User: The target is an iron-sulfur cluster biosynthesis family protein from Virgibacillus.

Target sequence: MKLAITESALERLQAVGANRYANLLLWYDIEGCGCGVNGVNRILFTNDMKDTYKKVDNNSDFCVWVPEQQMIFFAEEMTLERRGGLLRLKSASEMLNAFISPQSLLDFPEQIKS

Starting antibody Fv: VH: QVQLQESGPGLVKPSETLSLTCTVSGGSIRFSEFSWIRQPPGKGLEWIGYINYFGKTNYNPSLKSRVTISVDTAKNQFSLNLNSVTAADTAVYYCARTDSYDINDFEVEAGLGVWGQGTPVTVSS VL: DIVMTQSPLSLPVTPGEPASMSCRSSQSLVDFDGDSRLDWYLQKPGQSPQLLIYLASNRESGVSDRFSGSGSGTNFTLKISRVEAEDVGVYYCMQSLQTPYTFGPGTKVDIK

Co-folded model of the target and the binder:
């Protein structure tokens, strides 16, 4: 699994969390969906690591991770890029999340804390 | 200023392998795709393929069975190998970088904004 | 493969006058974001190609404002408002919507 981070997306990540976090977690979040069926692909800064996290190869100095059981909700090759004030996560064939706010990078789901 | 420089032998015998290297200076290879393009004498441009930092490639189907593009991140270089060459492979070979632009606050990767000077290669007995 | 065509293939020009050339693709070049993935390059005699216009209408840094690109989808135009002697060379369009990336055959611009 690979994540290509564009230069301007990396600058945004560094502005939000480089002094506080060395790790990014790809997380499929089912708690935030009012429909109860589909989750949301998220990116989170974290200092909390679990043995079930698998490393995601990337082109930045951040370590990127994904829970092993959630890998099926992501793509083998992904791009994180900047779109205005937001970030966007995509693969070659689909948009995984078009609306990643800088604030959401710091917004920890309850499931991670357990 | 980012600069690209092609290097390699100018003469290759038929049926052998053409090997070229593109050296990137004045910038990082981390964020860009890099292409090989060729131009036969007196003719137009042909895109051969590209490579990214992770070593992911995409090749022109017309050459796919014979071409390999690779990257050496430690040397800031990427390379072209073209197997089983014929006289039809005689051309000037260019390397080029895809640039990133900011259009109305949106990042866009488009355009081969940096080119090497080109290296002529002749396939002859 | 997306086929690119250009016209005219040869364009004799007079310095100080405007010039125009066209590029056509065999299918739409509009990407998911609505951008037309069409670039224009100039190859001056004895030189490497240089980028003039990216995404149909955006001028590369350092390119004279005498150059302008327009069009969308399958039909594209490059214009030079006032031709200068240094504009001589071959102008190529290229699509980057899908691999293989493909160039047009070029428009050769020469002084009359």
């Amino acid at each position: 699994m690979k994540l290509a981070i564009t230069e301007s997306a990396l600058e945004r990540l560094q502005a939000v969390g480089a002094n506080r976090y060395a790790n990014l977690l790809l997380w499929y979040d089912i708690e935030g969906c009012g429909c109860g069926v589909n989750g949301v692909n998220r990116i989170l800064f974290t200092n909390d690591m679990k043995d079930t996290y698998k490393k995601v190869d990337n082109n930045s100095d951040f370590c990127v991770w994904v829970p092993e059981q959630q890998m099926i909700f992501f793509a083998e090759e992904m791009t994180l890029e900047r779109r205005g004030g937001l970030l966007r996560l995509k693969s070659a064939s689909e948009m995984l999340n078009a609306f990643i706010s800088p604030q959401s990078l710091l917004d920890f789901p309850e499931q991670i804390k357990s | 200023q980012v600069q690209l420089q092609e290097s390699g032998p100018g003469l290759v015998k038929p049926s052998e392998t053409l090997s070229l290297t593109c050296t990137v200076s004045g910038g990082s290879i981390r964020f860009s795709e890099f292409s090989w393009i060729r131009q036969p004498p007196g003719k137009g441009l042909e895109w051969i393929g590209y490579i990214n930092y992770f070593g992911k490639t995409n090749y022109n189907p017309s050459l796919k069975s014979r071409v390999t593009i690779s990257v050496d991140t430690a040397k800031n270089q990427f390379s072209l190998n073209l197997n089983s060459v014929t006289a039809a492979d005689t051309a000037v070979y260019y390397c080029a970088r895809t640039d990133s632009y900011d259009i109305n606050d949106f990042e866009v990767e488009a355009g081969l904004g940096v080119w090497g000077q080109g290296t002529p290669v002749t396939v002859s007995s | 493969d997306i086929v690119m065509t250009q016209s005219p293939l040869s364009l004799p020009v007079t310095p100080g006058e405007p010039a125009s050339m066209s590029c056509r693709s065999s299918q739409s070049l509009v990407d998911f974001d609505g951008d037309s993935r069409l670039d224009w390059y100039l190859q001056k005699p004895g030189q490497s190609p240089q980028l003039l216009i990216y995404l149909a209408s955006n001028r590369e840094s350092g390119v004279s404002d005498r150059f302008s690109g327009s069009g969308s989808g399958t039909n594209f135009t490059l214009k030079i408002s006032r031709v200068e002697a240094e504009d001589v060379g071959v102008y190529y369009c290229m699509q980057s919507l899908q691999t293989p990336y493909t160039f047009g055959p070029g428009t050769k611009v020469d002084i009359k």

Model: All structures and outcomes here are computed predictions, untested by experiment.

User: Numbering each chain sequentially, do VH Y53W and D105Y hurt binding?

Model: Yes, predicted binding drops sharply. Originally, VH Y53 in CDR-H2 rests against target N59, while VH D105 in CDR-H3 forms a salt bridge with target R82 and a backbone hydrogen bond with G84. Tyrosine cannot supply that charge, a plausible cost, but the variant has no reliable pose to clarify this.

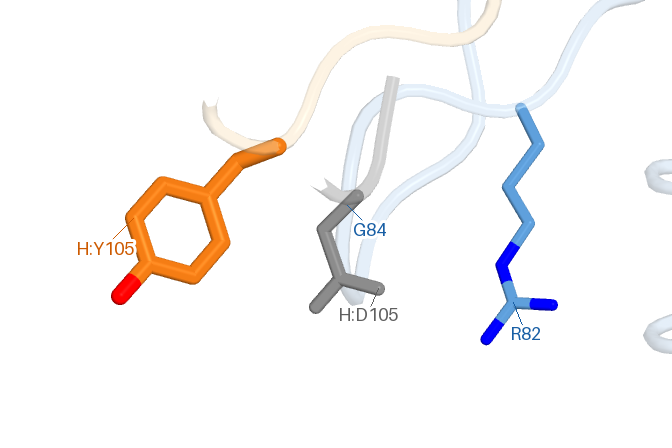
VH D105Y beside target R82 and G84, with the old side chain gray, the new one orange and target residues blue. Dashes in these pictures mark polar contacts in a single prediction; the discussion ignores those that don't recur across predictions.

User: Does VH F31I with F54L retain, exceed or fall short of baseline binding?

Model: It falls far short in the prediction. VH F31 in CDR-H1 covers target T6, E7 and L10, and VH F54 in CDR-H2 covers K2, L3, A4, D57 and N58. The smaller replacements stay hydrophobic but may fit less well; their placement is uncertain.

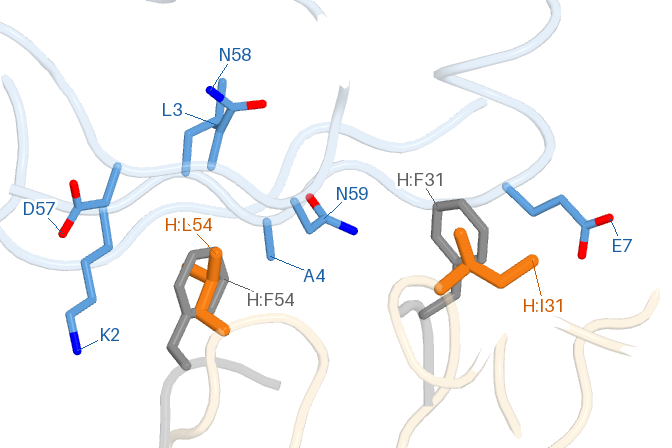
VH F54L and F31I near target K2, A4, E7 and N58.

User: Would VH K56R with E107N bind more weakly or more strongly?

Model: More weakly, the prediction says, with no dependable pose. VH K56 pairs with target E77, as arginine could in principle. VH E107 hydrogen-bonds to target T6 and S8, which shorter, neutral asparagine may struggle to reach.

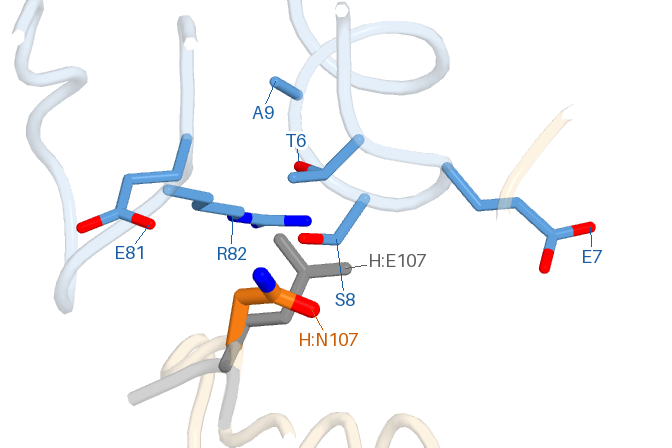
VH E107N near target T6, S8 and R82.

User: Do VH F54N and F106D hurt binding?

Model: Yes, the predicted loss is large and the pose unresolved. Both rings give way to small polar groups, probably sacrificing packing: VH F54 around target A4, and VH F106 against R83 and G84.

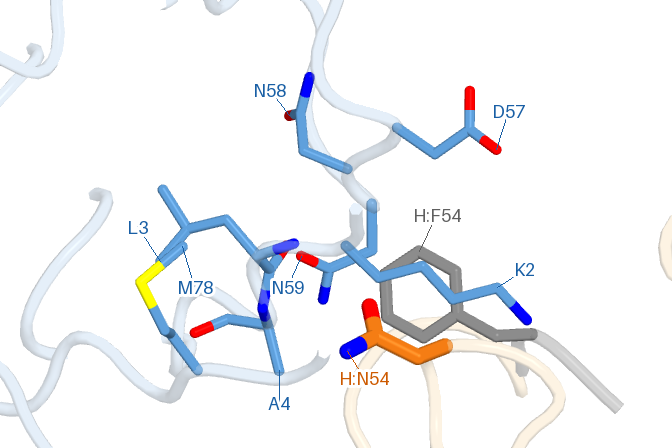
VH F54N near target K2, A4 and N58.

User: How does VH F31N, K56D and D105Y compare with the baseline?

Model: Its predicted binding falls short. It removes the ring beside target L10, puts an acid where lysine met target E77, and drops the charge facing target R82. Any of these could contribute, and no clear pose emerges.

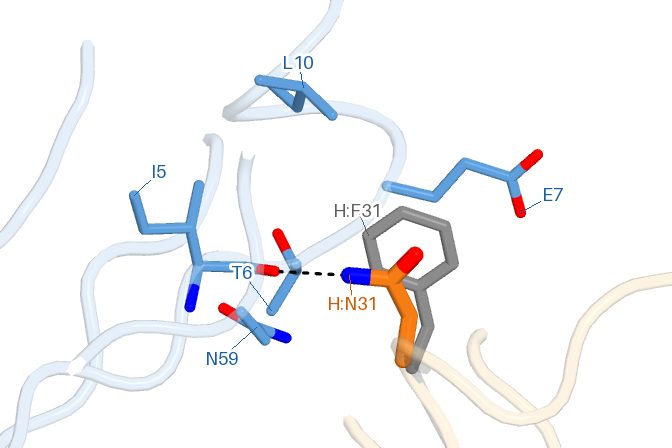
VH F31N near target T6, E7 and L10.

User: Would VH F54N with F106N be weaker or stronger?

Model: Much weaker, by prediction, again without a trustworthy pose. A neutral residue at VH 106 fares poorly too, so the earlier aspartate's charge is unlikely to be the whole explanation.

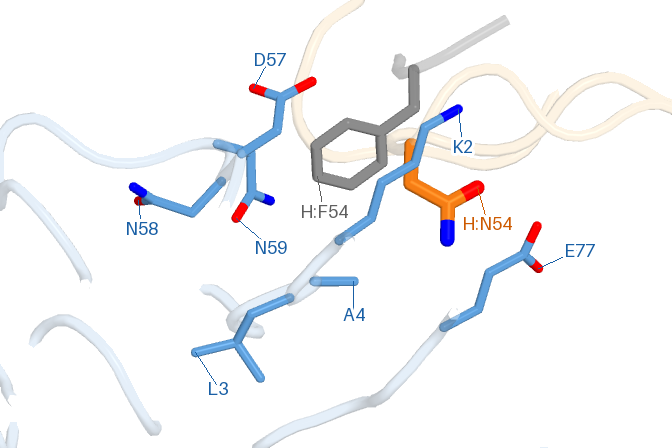
VH F54N, laid onto the baseline's pose, near target K2, A4 and N58.

User: Do VH F31L and K56I hurt binding?

Model: Yes, predicted binding declines. Leucine replaces the ring lying on target T6, E7 and L10, and isoleucine gives up the salt bridge to target E77. With the pose uncertain, the two effects cannot be separated.

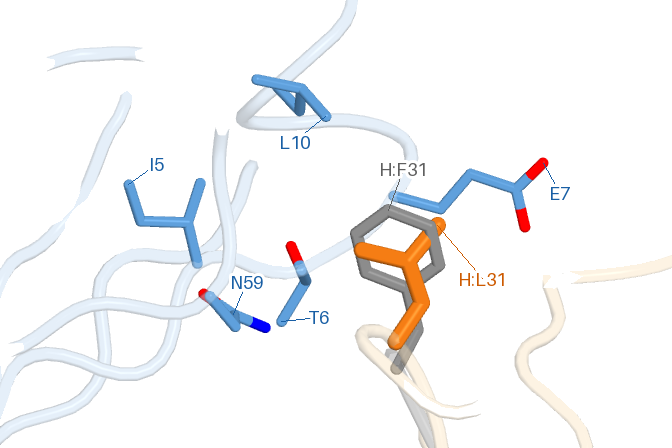
VH F31L near target T6, E7 and L10.

User: Does VH F54Y with D105E retain baseline binding?

Model: It is predicted to fall far short, and no pose is convincing. Both mutations are conservative, but an added hydroxyl near target A4 or a longer acid at target R82 may upset a close fit.

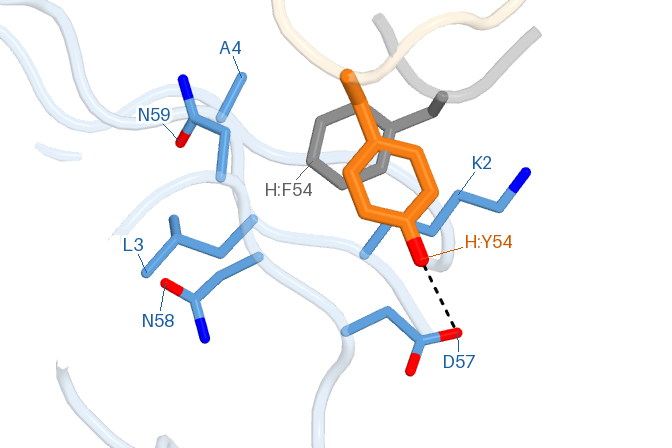
VH F54Y near target K2, A4 and N58.

User: Would VH D105L with V108Y be weaker or stronger?

Model: Weaker is the prediction. Leucine cannot form a salt bridge with target R82, and tyrosine adds bulk where VH V108 only grazes target R83. The new contacts are unresolved.

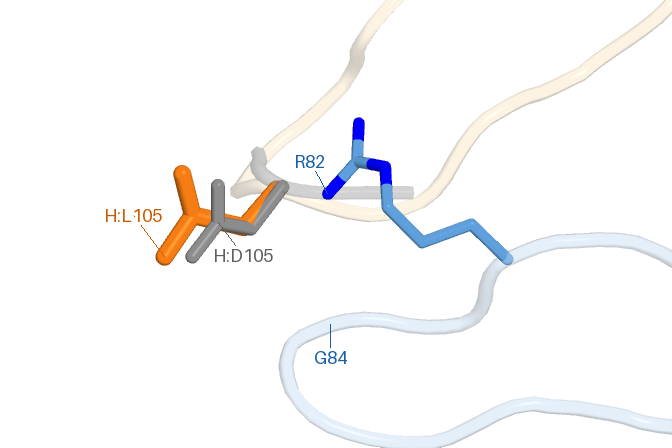
VH D105L beside target R82 and G84.

User: Does VH F106R with VL F32M hurt binding?

Model: No, it helps predicted binding and becomes the baseline. In CDR-L1, VL F32 only brushes target M95, whereas flexible methionine lies against K90, S93 and E94. VL D33 also trades its salt bridge with target R83 for one with K90. VH R106 loses the ring's packing and approaches the like-charged target R88, so VL may supply the gain, though neither mutation is tried alone.

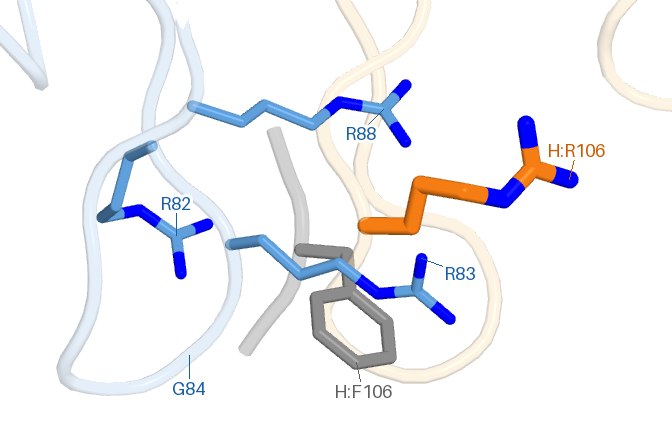
VH F106R near target R83, G84 and R88.

User: How does adding VH N52K, F54R and G55V compare with that baseline?

Model: It exceeds it in predicted binding, and all three carry forward. VH R54 exchanges the ring's packing for a hydrogen bond to the target N58 backbone, despite nearing positively charged target K55. Where glycine made no steady contact, VH V55 meets target A4 and N59, and VH K52 just reaches A4. Valine may take over part of the ring's job.

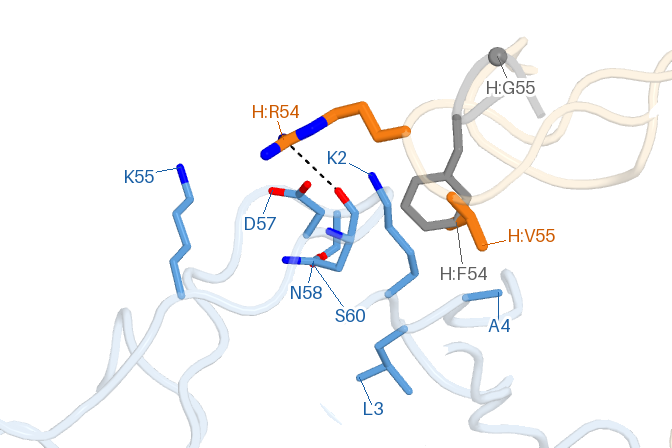
VH F54R and G55V near target A4, K55 and N58.

User: Would VL D33N be weaker or stronger?

Model: Far weaker, according to the prediction, and the pose becomes unreliable. VL D33 forms salt bridges with target R88 and K90. Asparagine is similar in size but neutral, suggesting that the charge matters despite the nearby acidic target E81.

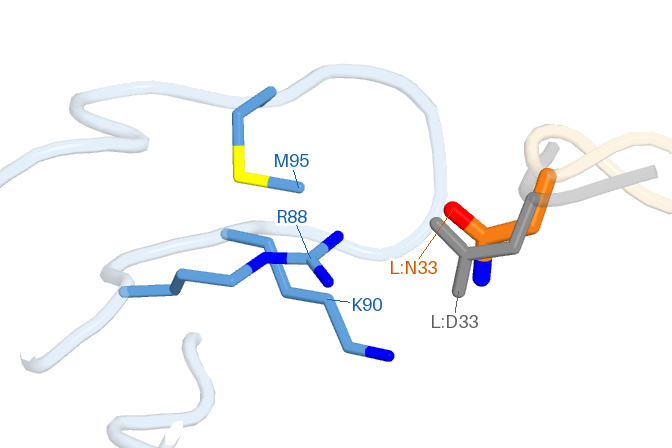
VL D33N near target R88, K90 and M95.

User: Does VH K56I alone hurt binding?

Model: No, predicted binding improves greatly, making this the baseline. Isoleucine loses the salt bridge to target E77 but packs against both E77 and K2. VH Y53 gains contact with target A4, I5 and T6, and VH R54 leaves target K55, although VL D33 loses target K90. Closer packing seems to outweigh the lost ion pairs. The earlier setback with this mutation may reflect VH F31L or the different surrounding residues.

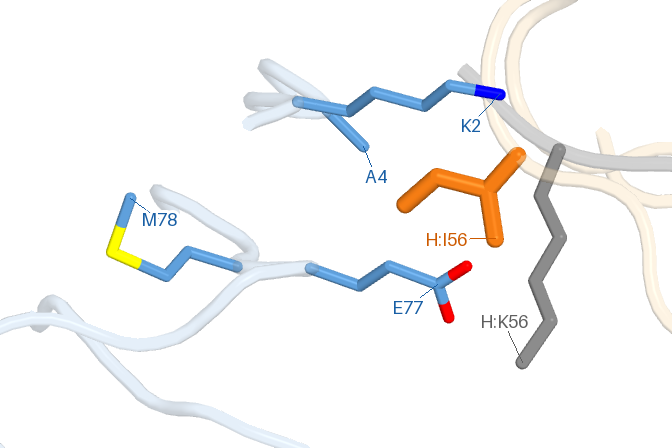
VH K56I near target K2, A4 and E77.

User: Does VH F34W with Y53S retain, exceed or fall short of the baseline?

Model: It exceeds it in the prediction, and both are kept. VH S53 holds on to target A4 and N59 but releases I5 and T6, while VH K52 now packs against target A4 and hydrogen-bonds to T79. The smaller serine may let the loop settle. VH 34 makes no steady target contact before or after, so any effect there is probably indirect.

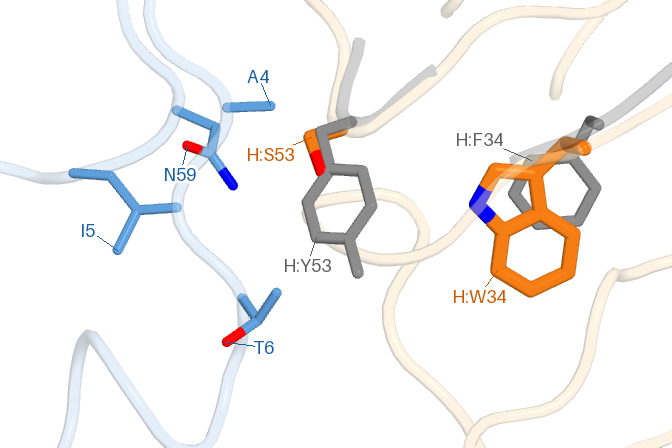
VH Y53S and F34W, with target A4, I5, T6 and N59.

User: Would VH S53Y, V55G and E109T be weaker or stronger?

Model: Much weaker, as modelled, so the baseline stays. VH G55 keeps the backbone hydrogen bond to target K2 but loses valine's packing on A4, D57 and N58. VH Y53 touches only target N59, and VH K52 loses A4 and T79. Removing the VH E109 charge near target E81 apparently cannot compensate.

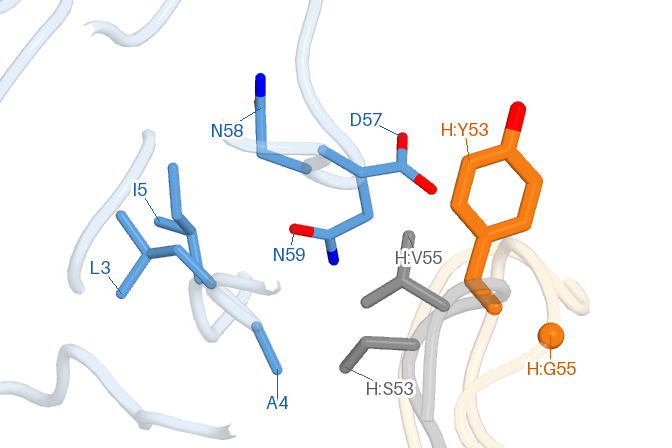
VH V55G and S53Y near target A4, D57, N58 and N59.

User: Which design is best overall, and what does this target want?

Model: The best carries VH F34W, N52K, Y53S, F54R, G55V, K56I and F106R, plus VL F32M, and is predicted to bind far better than the start.

Final sequence: VH: QVQLQESGPGLVKPSETLSLTCTVSGGSIRFSEWSWIRQPPGKGLEWIGYIKSRVITNYNPSLKSRVTISVDTAKNQFSLNLNSVTAADTAVYYCARTDSYDINDREVEAGLGVWGQGTPVTVSS VL: DIVMTQSPLSLPVTPGEPASMSCRSSQSLVDMDGDSRLDWYLQKPGQSPQLLIYLASNRESGVSDRFSGSGSGTNFTLKISRVEAEDVGVYYCMQSLQTPYTFGPGTKVDIK

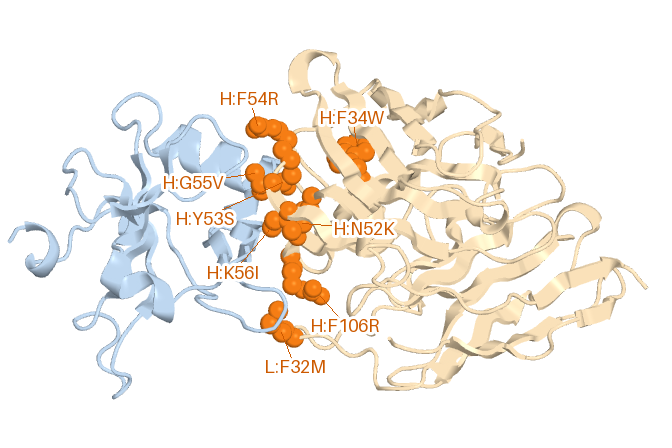
The final complex, with the target pale blue, the binder pale orange and changed side chains as orange spheres.

The predictions favor close CDR-H2 packing around target K2 and A4: isoleucine at VH 56, which has direct support, alongside valine at VH 55, small serine at VH 53 and lysine at VH 52 reaching target T79. They also favor methionine at VL 32 against target K90, E94 and M95, and acids facing the target's arginines, with VL D33 at R88 and VH D102 and D105 at R82.

VH F31 and E107 around target T6 look worth keeping, though they change only in combinations. The predictions argue against neutralizing VL D33, replacing VH D105, or stripping the packing around target A4 without supplying another side chain to cover it.